The starting design is a 124-residue nanobody that sits on a Mucilaginibacter cytochrome b5 with all three CDRs engaged, CDR3 most extensively. Every structure and outcome here is computed, so none of it is a laboratory measurement.

The target: MTLPVYTRSQLALRNGQDKPQIWVAYRGNIYDVGKSRLWRDGKHYEHWAGQDLTEELADAPHADDVFKRFDIVGILG

The starting nanobody: QVQLQESGGGLVQAGGSLRLSCATSTHIRSLAEVAWFRQAPGKEREFVAVLYVTFSETDYANSVKNRFTISRDNAKNTVYLQMNSLKPEDTAVYYCAATKAFAVDLSDSFFDNWGQGTQVTVSS

Numbering runs sequentially along each chain, not by an antibody scheme. In CDR3, Phe102 lies among the target's Leu38, Trp39, Leu57, Val66 and Phe67, and the loop's backbone hydrogen-bonds to the target's Arg37, Val66 and Arg69. CDR2 sets Phe55 against the target's Leu38, Trp39 and Trp48, while CDR1 rests on the target's Asp59 and Pro61. Each design is compared with its parent, the best so far, and all edits are to the binder.

With Phe55 to Trp in CDR2, predicted binding is far worse. The phenyl ring packs against the target's Leu38, Trp39 and Trp48, but the variant cannot be placed reliably at all. The indole is probably too large for the space, and the parent stands.

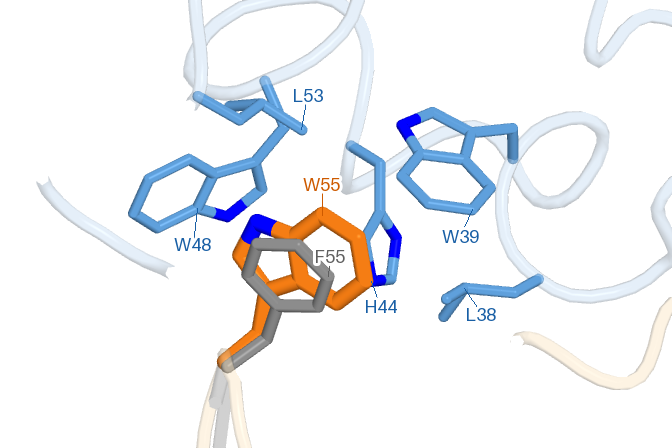
Phe55 to Trp, overlaid on the parent's pose near the target's Leu38, Trp39 and Trp48, with the old side chain gray, the new one orange and target residues blue. The close-ups each come from a single predicted structure, whose polar contacts are dashed; the discussion ignores those that don't recur across predictions.

For Glu57 to Asp in CDR2 with Lys100 to Tyr in CDR3, predicted binding is higher. Glu57 only packs against the target's His44, whereas the shorter Asp also hydrogen-bonds to it. Tyr100 gives up the lysine's salt bridge to the target's Asp64 and lies along Pro61 and His62, both good partners for an aromatic ring. The binder's Asp112 also loses its salt bridge to the target's Arg69. Neither edit can be credited alone, and both go into the new parent.

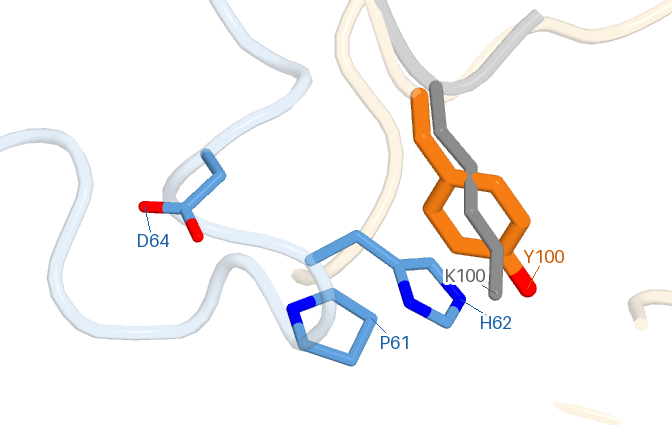
Lys100 to Tyr beside the target's Pro61, His62 and Asp64.

Asp57 to Thr with Ala101 to Leu in CDR3 gives a large loss in predicted affinity. Thr57 still touches the target's His44, but without the hydrogen bond. Ala101 packs on the target's Val66 and Lys68; Leu adds Asp65 and Arg69 but loses the backbone hydrogen bond to Arg69. The binder's Arg29 also loses the salt bridge it makes in the parent to the target's Asp59. The leucine may be pushing the loop off its seat, though either edit could contribute, and neither is kept.

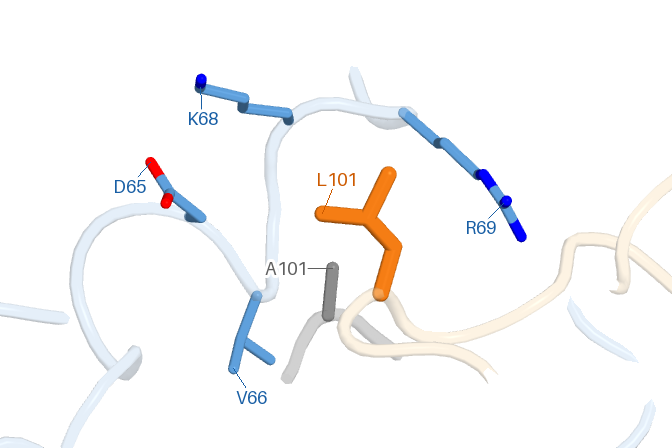
Ala101 to Leu among the target's Asp65, Val66, Lys68 and Arg69.

Changing Val104 to Ser in CDR3 brings a steep decline in modelled binding. The valine packs on the target's Lys35, Arg69 and Phe70 while its backbone pairs with that of Arg37. Serine yields no dependable pose, which suggests that the branched, nonpolar side chain helps hold this stretch in place. Valine stays.

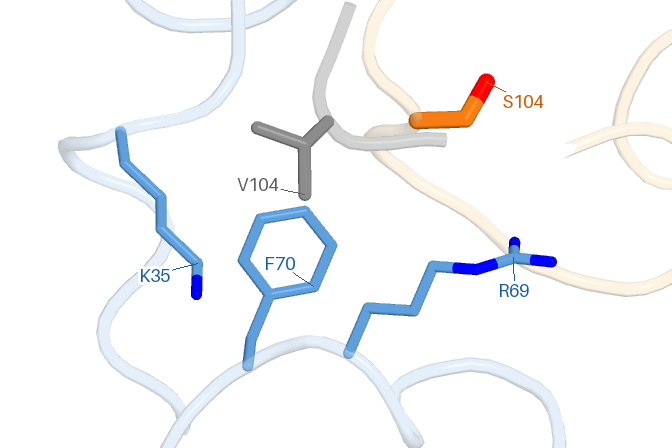
Val104 to Ser, overlaid on the parent's pose by the target's Lys35, Arg69 and Phe70.

Under Ala101 to Met, predicted binding is worse. Like leucine, methionine extends the alanine's contacts to the target's Asp65 and Arg69, though it preserves the backbone hydrogen bond. Touching more of the target does not pay here, probably because the loop lies too close for a long side chain to fit comfortably. The parent keeps alanine.

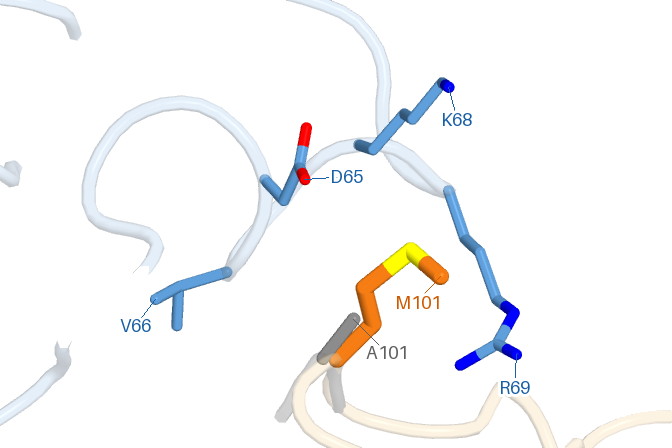
Ala101 to Met with the target's Asp65, Val66, Lys68 and Arg69.

For Thr54 to Asp with Phe55 to Trp, both in CDR2, expected binding is much lower. The model finds no convincing placement. Thr54 packs on the target's Glu56 and Leu57, an unpromising setting for a negative charge, but Trp55 alone already has this effect, so we learn little about the aspartate. Both are dropped.

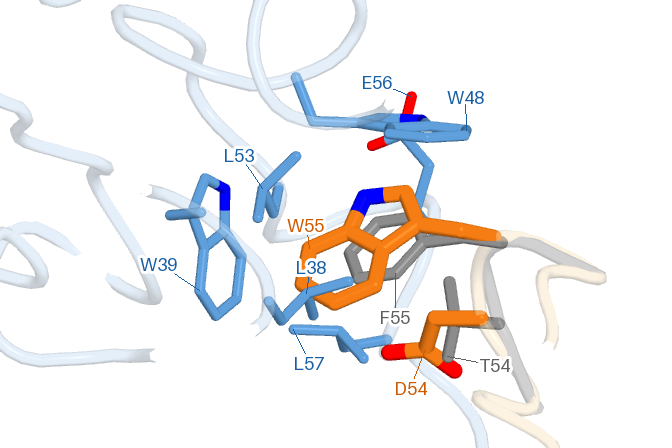
Thr54 to Asp and Phe55 to Trp, overlaid on the parent's pose near the target's Leu38, Trp39, Trp48, Glu56 and Leu57.

Ser30 to Tyr in CDR1 with Ala103 to Pro in CDR3 gives a loss in predicted affinity. Tyr30 keeps the serine's contact with the target's Pro61 and adds Asp59, while Pro103 packs on the target's Leu38 where alanine hardly engaged the surface. New contacts form with the target's Tyr45, but the binder's Phe55 and Phe102 both leave Leu38, and the binder's Asp59 loses its salt bridge to the target's Arg37. Central contacts seem to be traded for peripheral ones. The two edits cannot be separated, and neither goes forward.

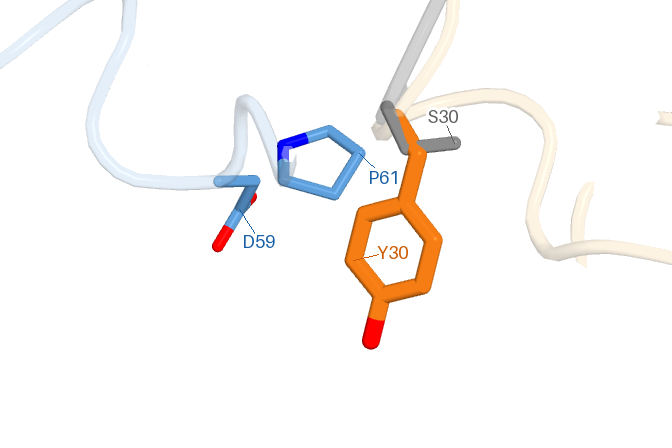
Ser30 to Tyr next to the target's Asp59 and Pro61.

When Ser30 goes to Asp, the predicted outcome is a decline. Aspartate packs on the target's Pro61 as serine does, but the neighboring Arg29 loses its salt bridge to the target's Asp59. The new carboxylate may repel that acid or compete for the arginine. Serine remains.

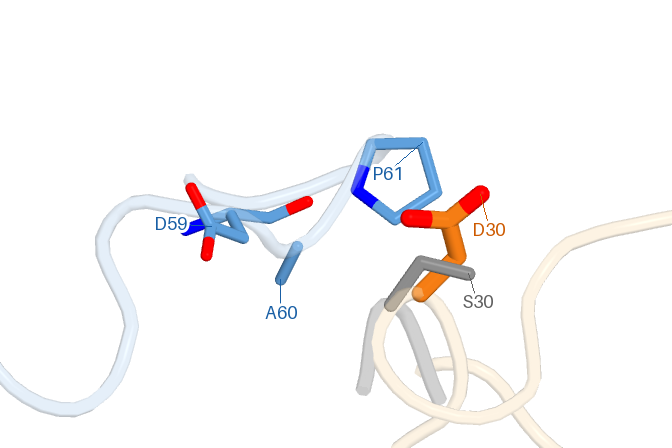
Ser30 to Asp by the target's Asp59, Ala60 and Pro61.

With Thr99 to Trp in CDR3, modelled binding is far worse. The threonine only grazes the target's Arg69, yet tryptophan leaves the complex without a trustworthy pose. Its bulk may distort the base of CDR3, so a lightly engaged position need not have room to spare. The edit is discarded.

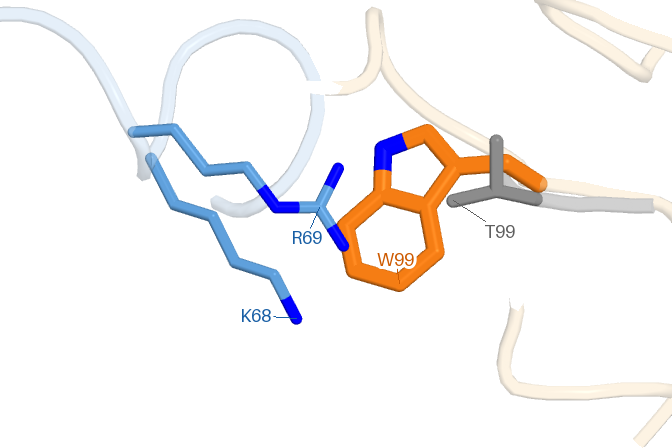
Thr99 to Trp, overlaid on the parent's pose near the target's Lys68 and Arg69.

For Phe102 to Trp, predicted binding is much lower. The indole keeps the target's Trp39, Val66 and Phe67 and both backbone hydrogen bonds, but loses Leu38 and Leu57 while reaching Phe70. The whole pose shifts, costing contacts at the binder's Arg29, Thr54 and Phe55. The pocket apparently cannot take the larger ring without moving the nanobody, and the parent is unchanged.

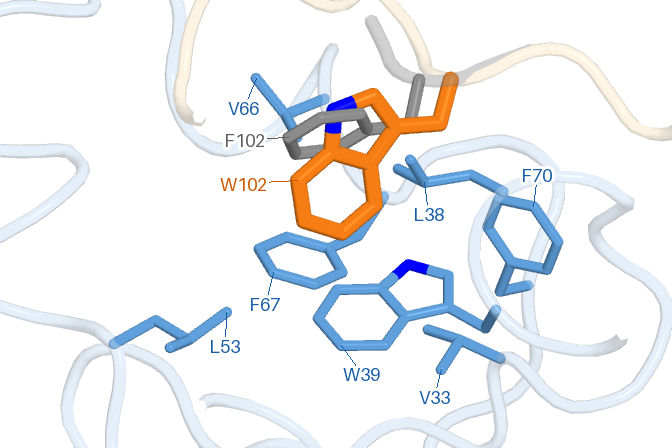
Phe102 to Trp among the target's Leu38, Trp39, Val66, Phe67 and Phe70.

Phe102 to Asp gives a large loss in expected affinity. No reliable pose survives. Aspartate would leave the same hydrophobic pocket underfilled and bury a charge in it; taken with tryptophan, this suggests that both size and nonpolar character matter. Phenylalanine stays.

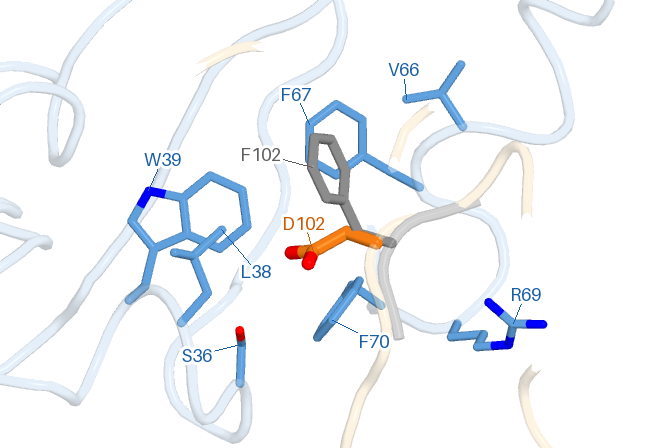
Phe102 to Asp, overlaid on the parent's pose among the target's Leu38, Trp39, Val66 and Phe67.

Changing Tyr52 to Asn in CDR2 brings a decline in predicted binding. Both side chains touch the target's Leu38, but the surroundings rearrange. The target's Arg37 swaps the binder's Asp59 for the binder's Glu33 and Asp57, while the binder's Arg29 loses its salt bridge and Thr54 leaves the target's Glu56. The ring probably helps set how CDR2 sits, and it is retained.

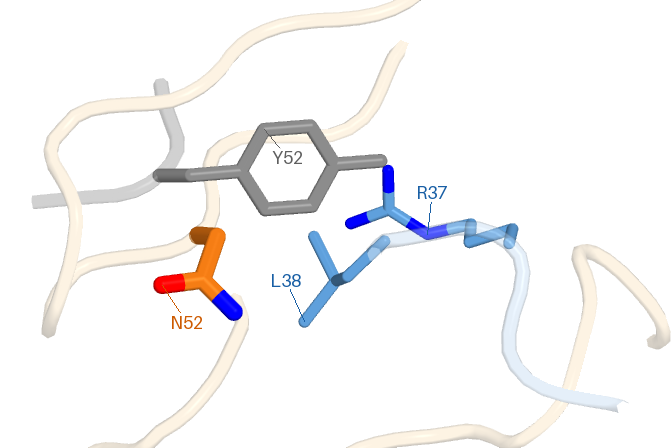
Tyr52 to Asn beside the target's Arg37 and Leu38.

Under Thr54 to Val, predicted binding is better. The partners are the same, the target's Glu56 and Leu57. Valine has nearly threonine's shape, with a methyl in place of the hydroxyl, so it plausibly suits the leucine and the aliphatic part of the glutamate better. This design becomes the parent.

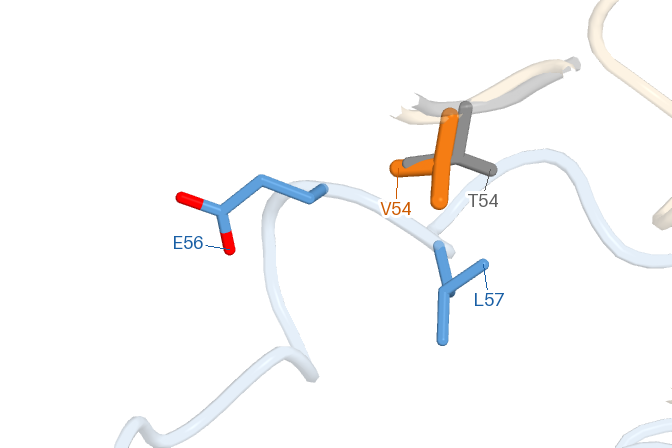
Thr54 to Val against the target's Glu56 and Leu57.

For Asp105 to Tyr in CDR3, modelled binding is far lower. Either residue just brushes the target's Arg37, and the only new contact is a hydrogen bond from the backbone of the binder's Thr58 to the target's Lys43. The contacts do not explain the drop, though losing an acid near a basic patch could matter. Aspartate stays.

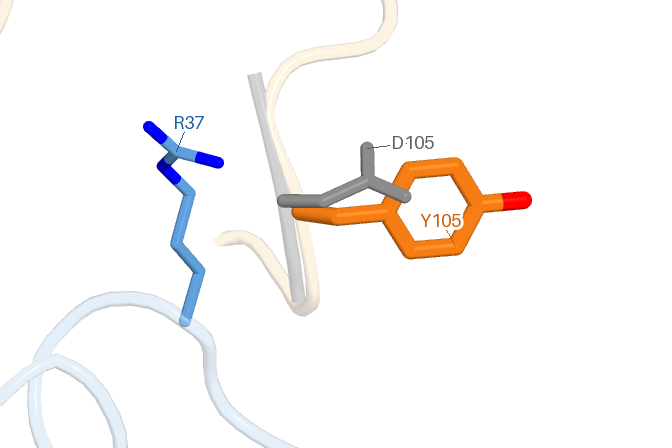
Asp105 to Tyr near the target's Arg37.

Ser30 to Asn gives a large loss in predicted affinity. Asparagine packs on the target's Pro61 just as serine does, so the contacts offer no explanation. Because it is neutral, charge cannot be the whole story at this position; every replacement tried is larger than serine, which may be the common problem. The parent stands.

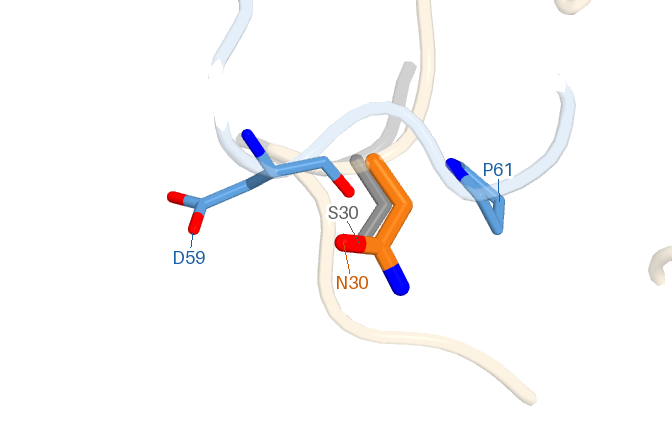
Ser30 to Asn by the target's Asp59 and Pro61.

When Phe55 goes to Leu, the expected outcome is a steep decline. Leucine still meets the target's Leu38, Trp39 and Trp48 but misses Leu53, which phenylalanine reaches in this parent. With tryptophan also disfavored, the site seems to need the size and flat face of a phenyl ring. Phe55 is kept.

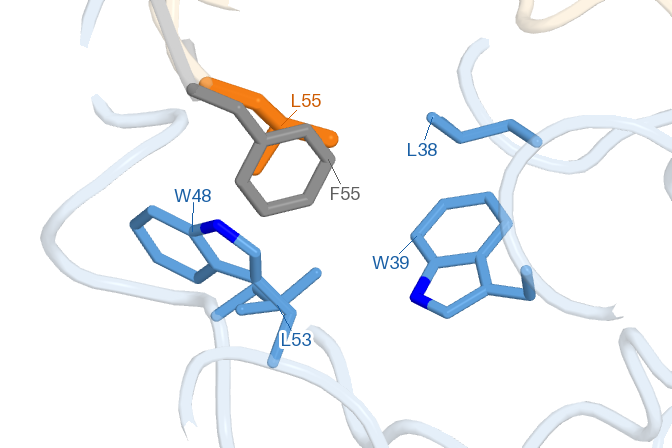
Phe55 to Leu among the target's Leu38, Trp39, Trp48 and Leu53.

With Ala32 to Ile in CDR1, predicted binding is better. Alanine makes no consistent contact, whereas isoleucine reaches the target's Val66, which also packs against the binder's Ala101 and Phe102. It likely fills a gap at the edge of the hydrophobic core of the interface. The edit is carried into the new parent.

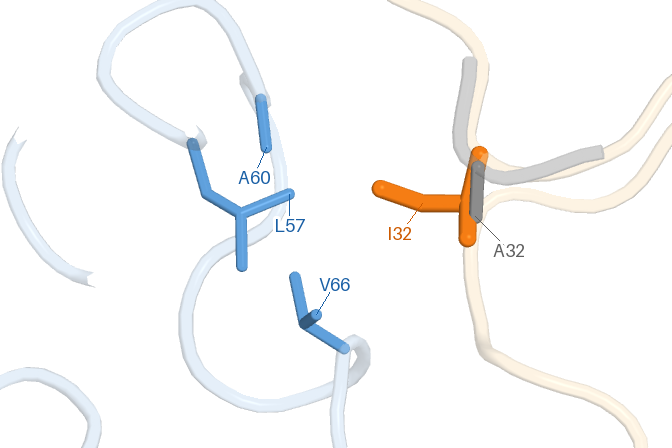
Ala32 to Ile near the target's Leu57, Ala60 and Val66.

For Tyr100 to Lys with Phe110 to Glu, both in CDR3, predicted binding is lower. Lys100 keeps the tyrosine's contacts with the target's Pro61 and His62 without recovering its old salt bridge to Asp64. Glu110 keeps the phenylalanine's packing and backbone hydrogen bond to the target's Arg69 and adds a salt bridge to it, as does the binder's Asp112. Exposed ion pairs may not make up for the lost rings, although we cannot tell which edit costs more. Neither is kept.

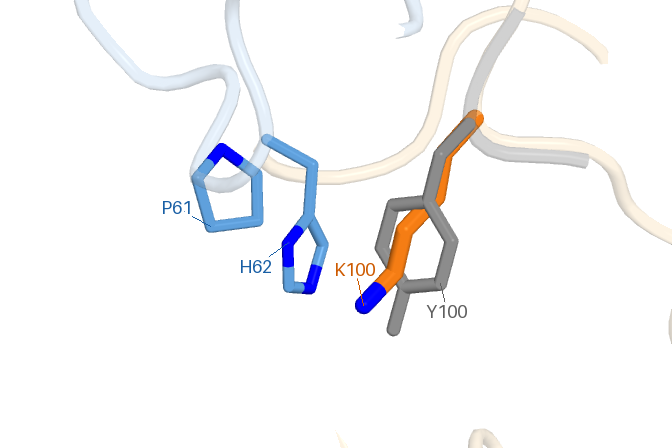
Tyr100 to Lys beside the target's Pro61 and His62.

Asp105 to Glu leaves predicted affinity about level. Where aspartate skims the target's Arg37, the longer glutamate forms a salt bridge with Arg40, and the binder's Phe102 picks up the target's Phe70. A surface salt bridge often earns little against the competition from water, which may be the case here. The parent stays.

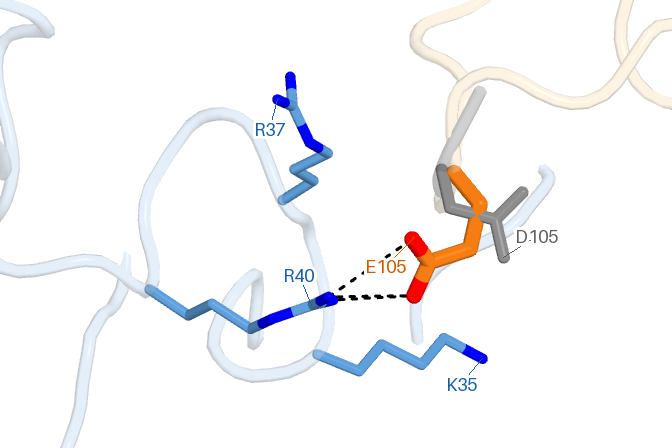
Asp105 to Glu with the target's Lys35, Arg37 and Arg40.

The best design overall carries Ala32 to Ile, Thr54 to Val, Glu57 to Asp and Lys100 to Tyr. It is predicted to bind far better than the start, and its interface is modelled with confidence. In this model, the binder's Asp57 hydrogen-bonds to the target's His47 instead of His44.

Its sequence: QVQLQESGGGLVQAGGSLRLSCATSTHIRSLIEVAWFRQAPGKEREFVAVLYVVFSDTDYANSVKNRFTISRDNAKNTVYLQMNSLKPEDTAVYYCAATYAFAVDLSDSFFDNWGQGTQVTVSS

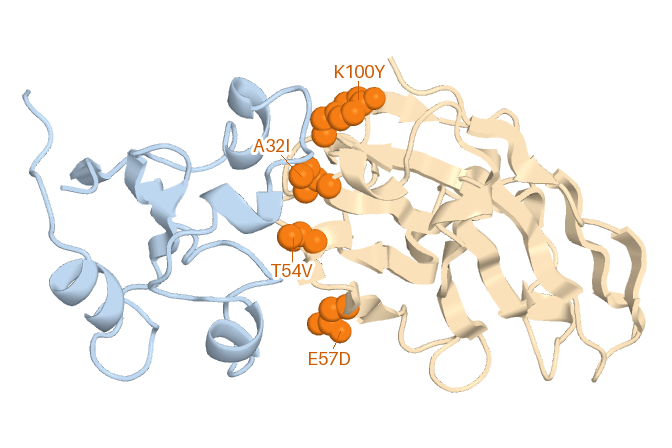
The final complex, with the target pale blue, the binder pale orange and the side chains that differ from the start as orange spheres.

The predictions favor a binder built around two phenylalanines: Phe102 in the pocket formed by the target's Leu38, Trp39, Leu57, Val66 and Phe67, and Phe55 against the target's Leu38, Trp39, Trp48 and Leu53. Around them they favor branched nonpolar side chains, with Ile32 on the target's Val66, Val54 on its Glu56 and Leu57, and Val104 by its Phe70, along with Tyr52 on its Leu38. The binder's Asp57 and Tyr100 are favored as a pair, each beside a target histidine. Binder positions 30, 99 and 101 do best with small residues, and position 105 takes either acid. The best model also preserves CDR3's backbone hydrogen bonds and the salt bridges from the binder's Arg29 to the target's Asp59 and from the binder's Asp59 to the target's Arg37. The predictions argue against resizing either central phenylalanine, putting polar groups at 102 or 104, adding bulk where the loops already sit close, and giving up packing for extra surface salt bridges.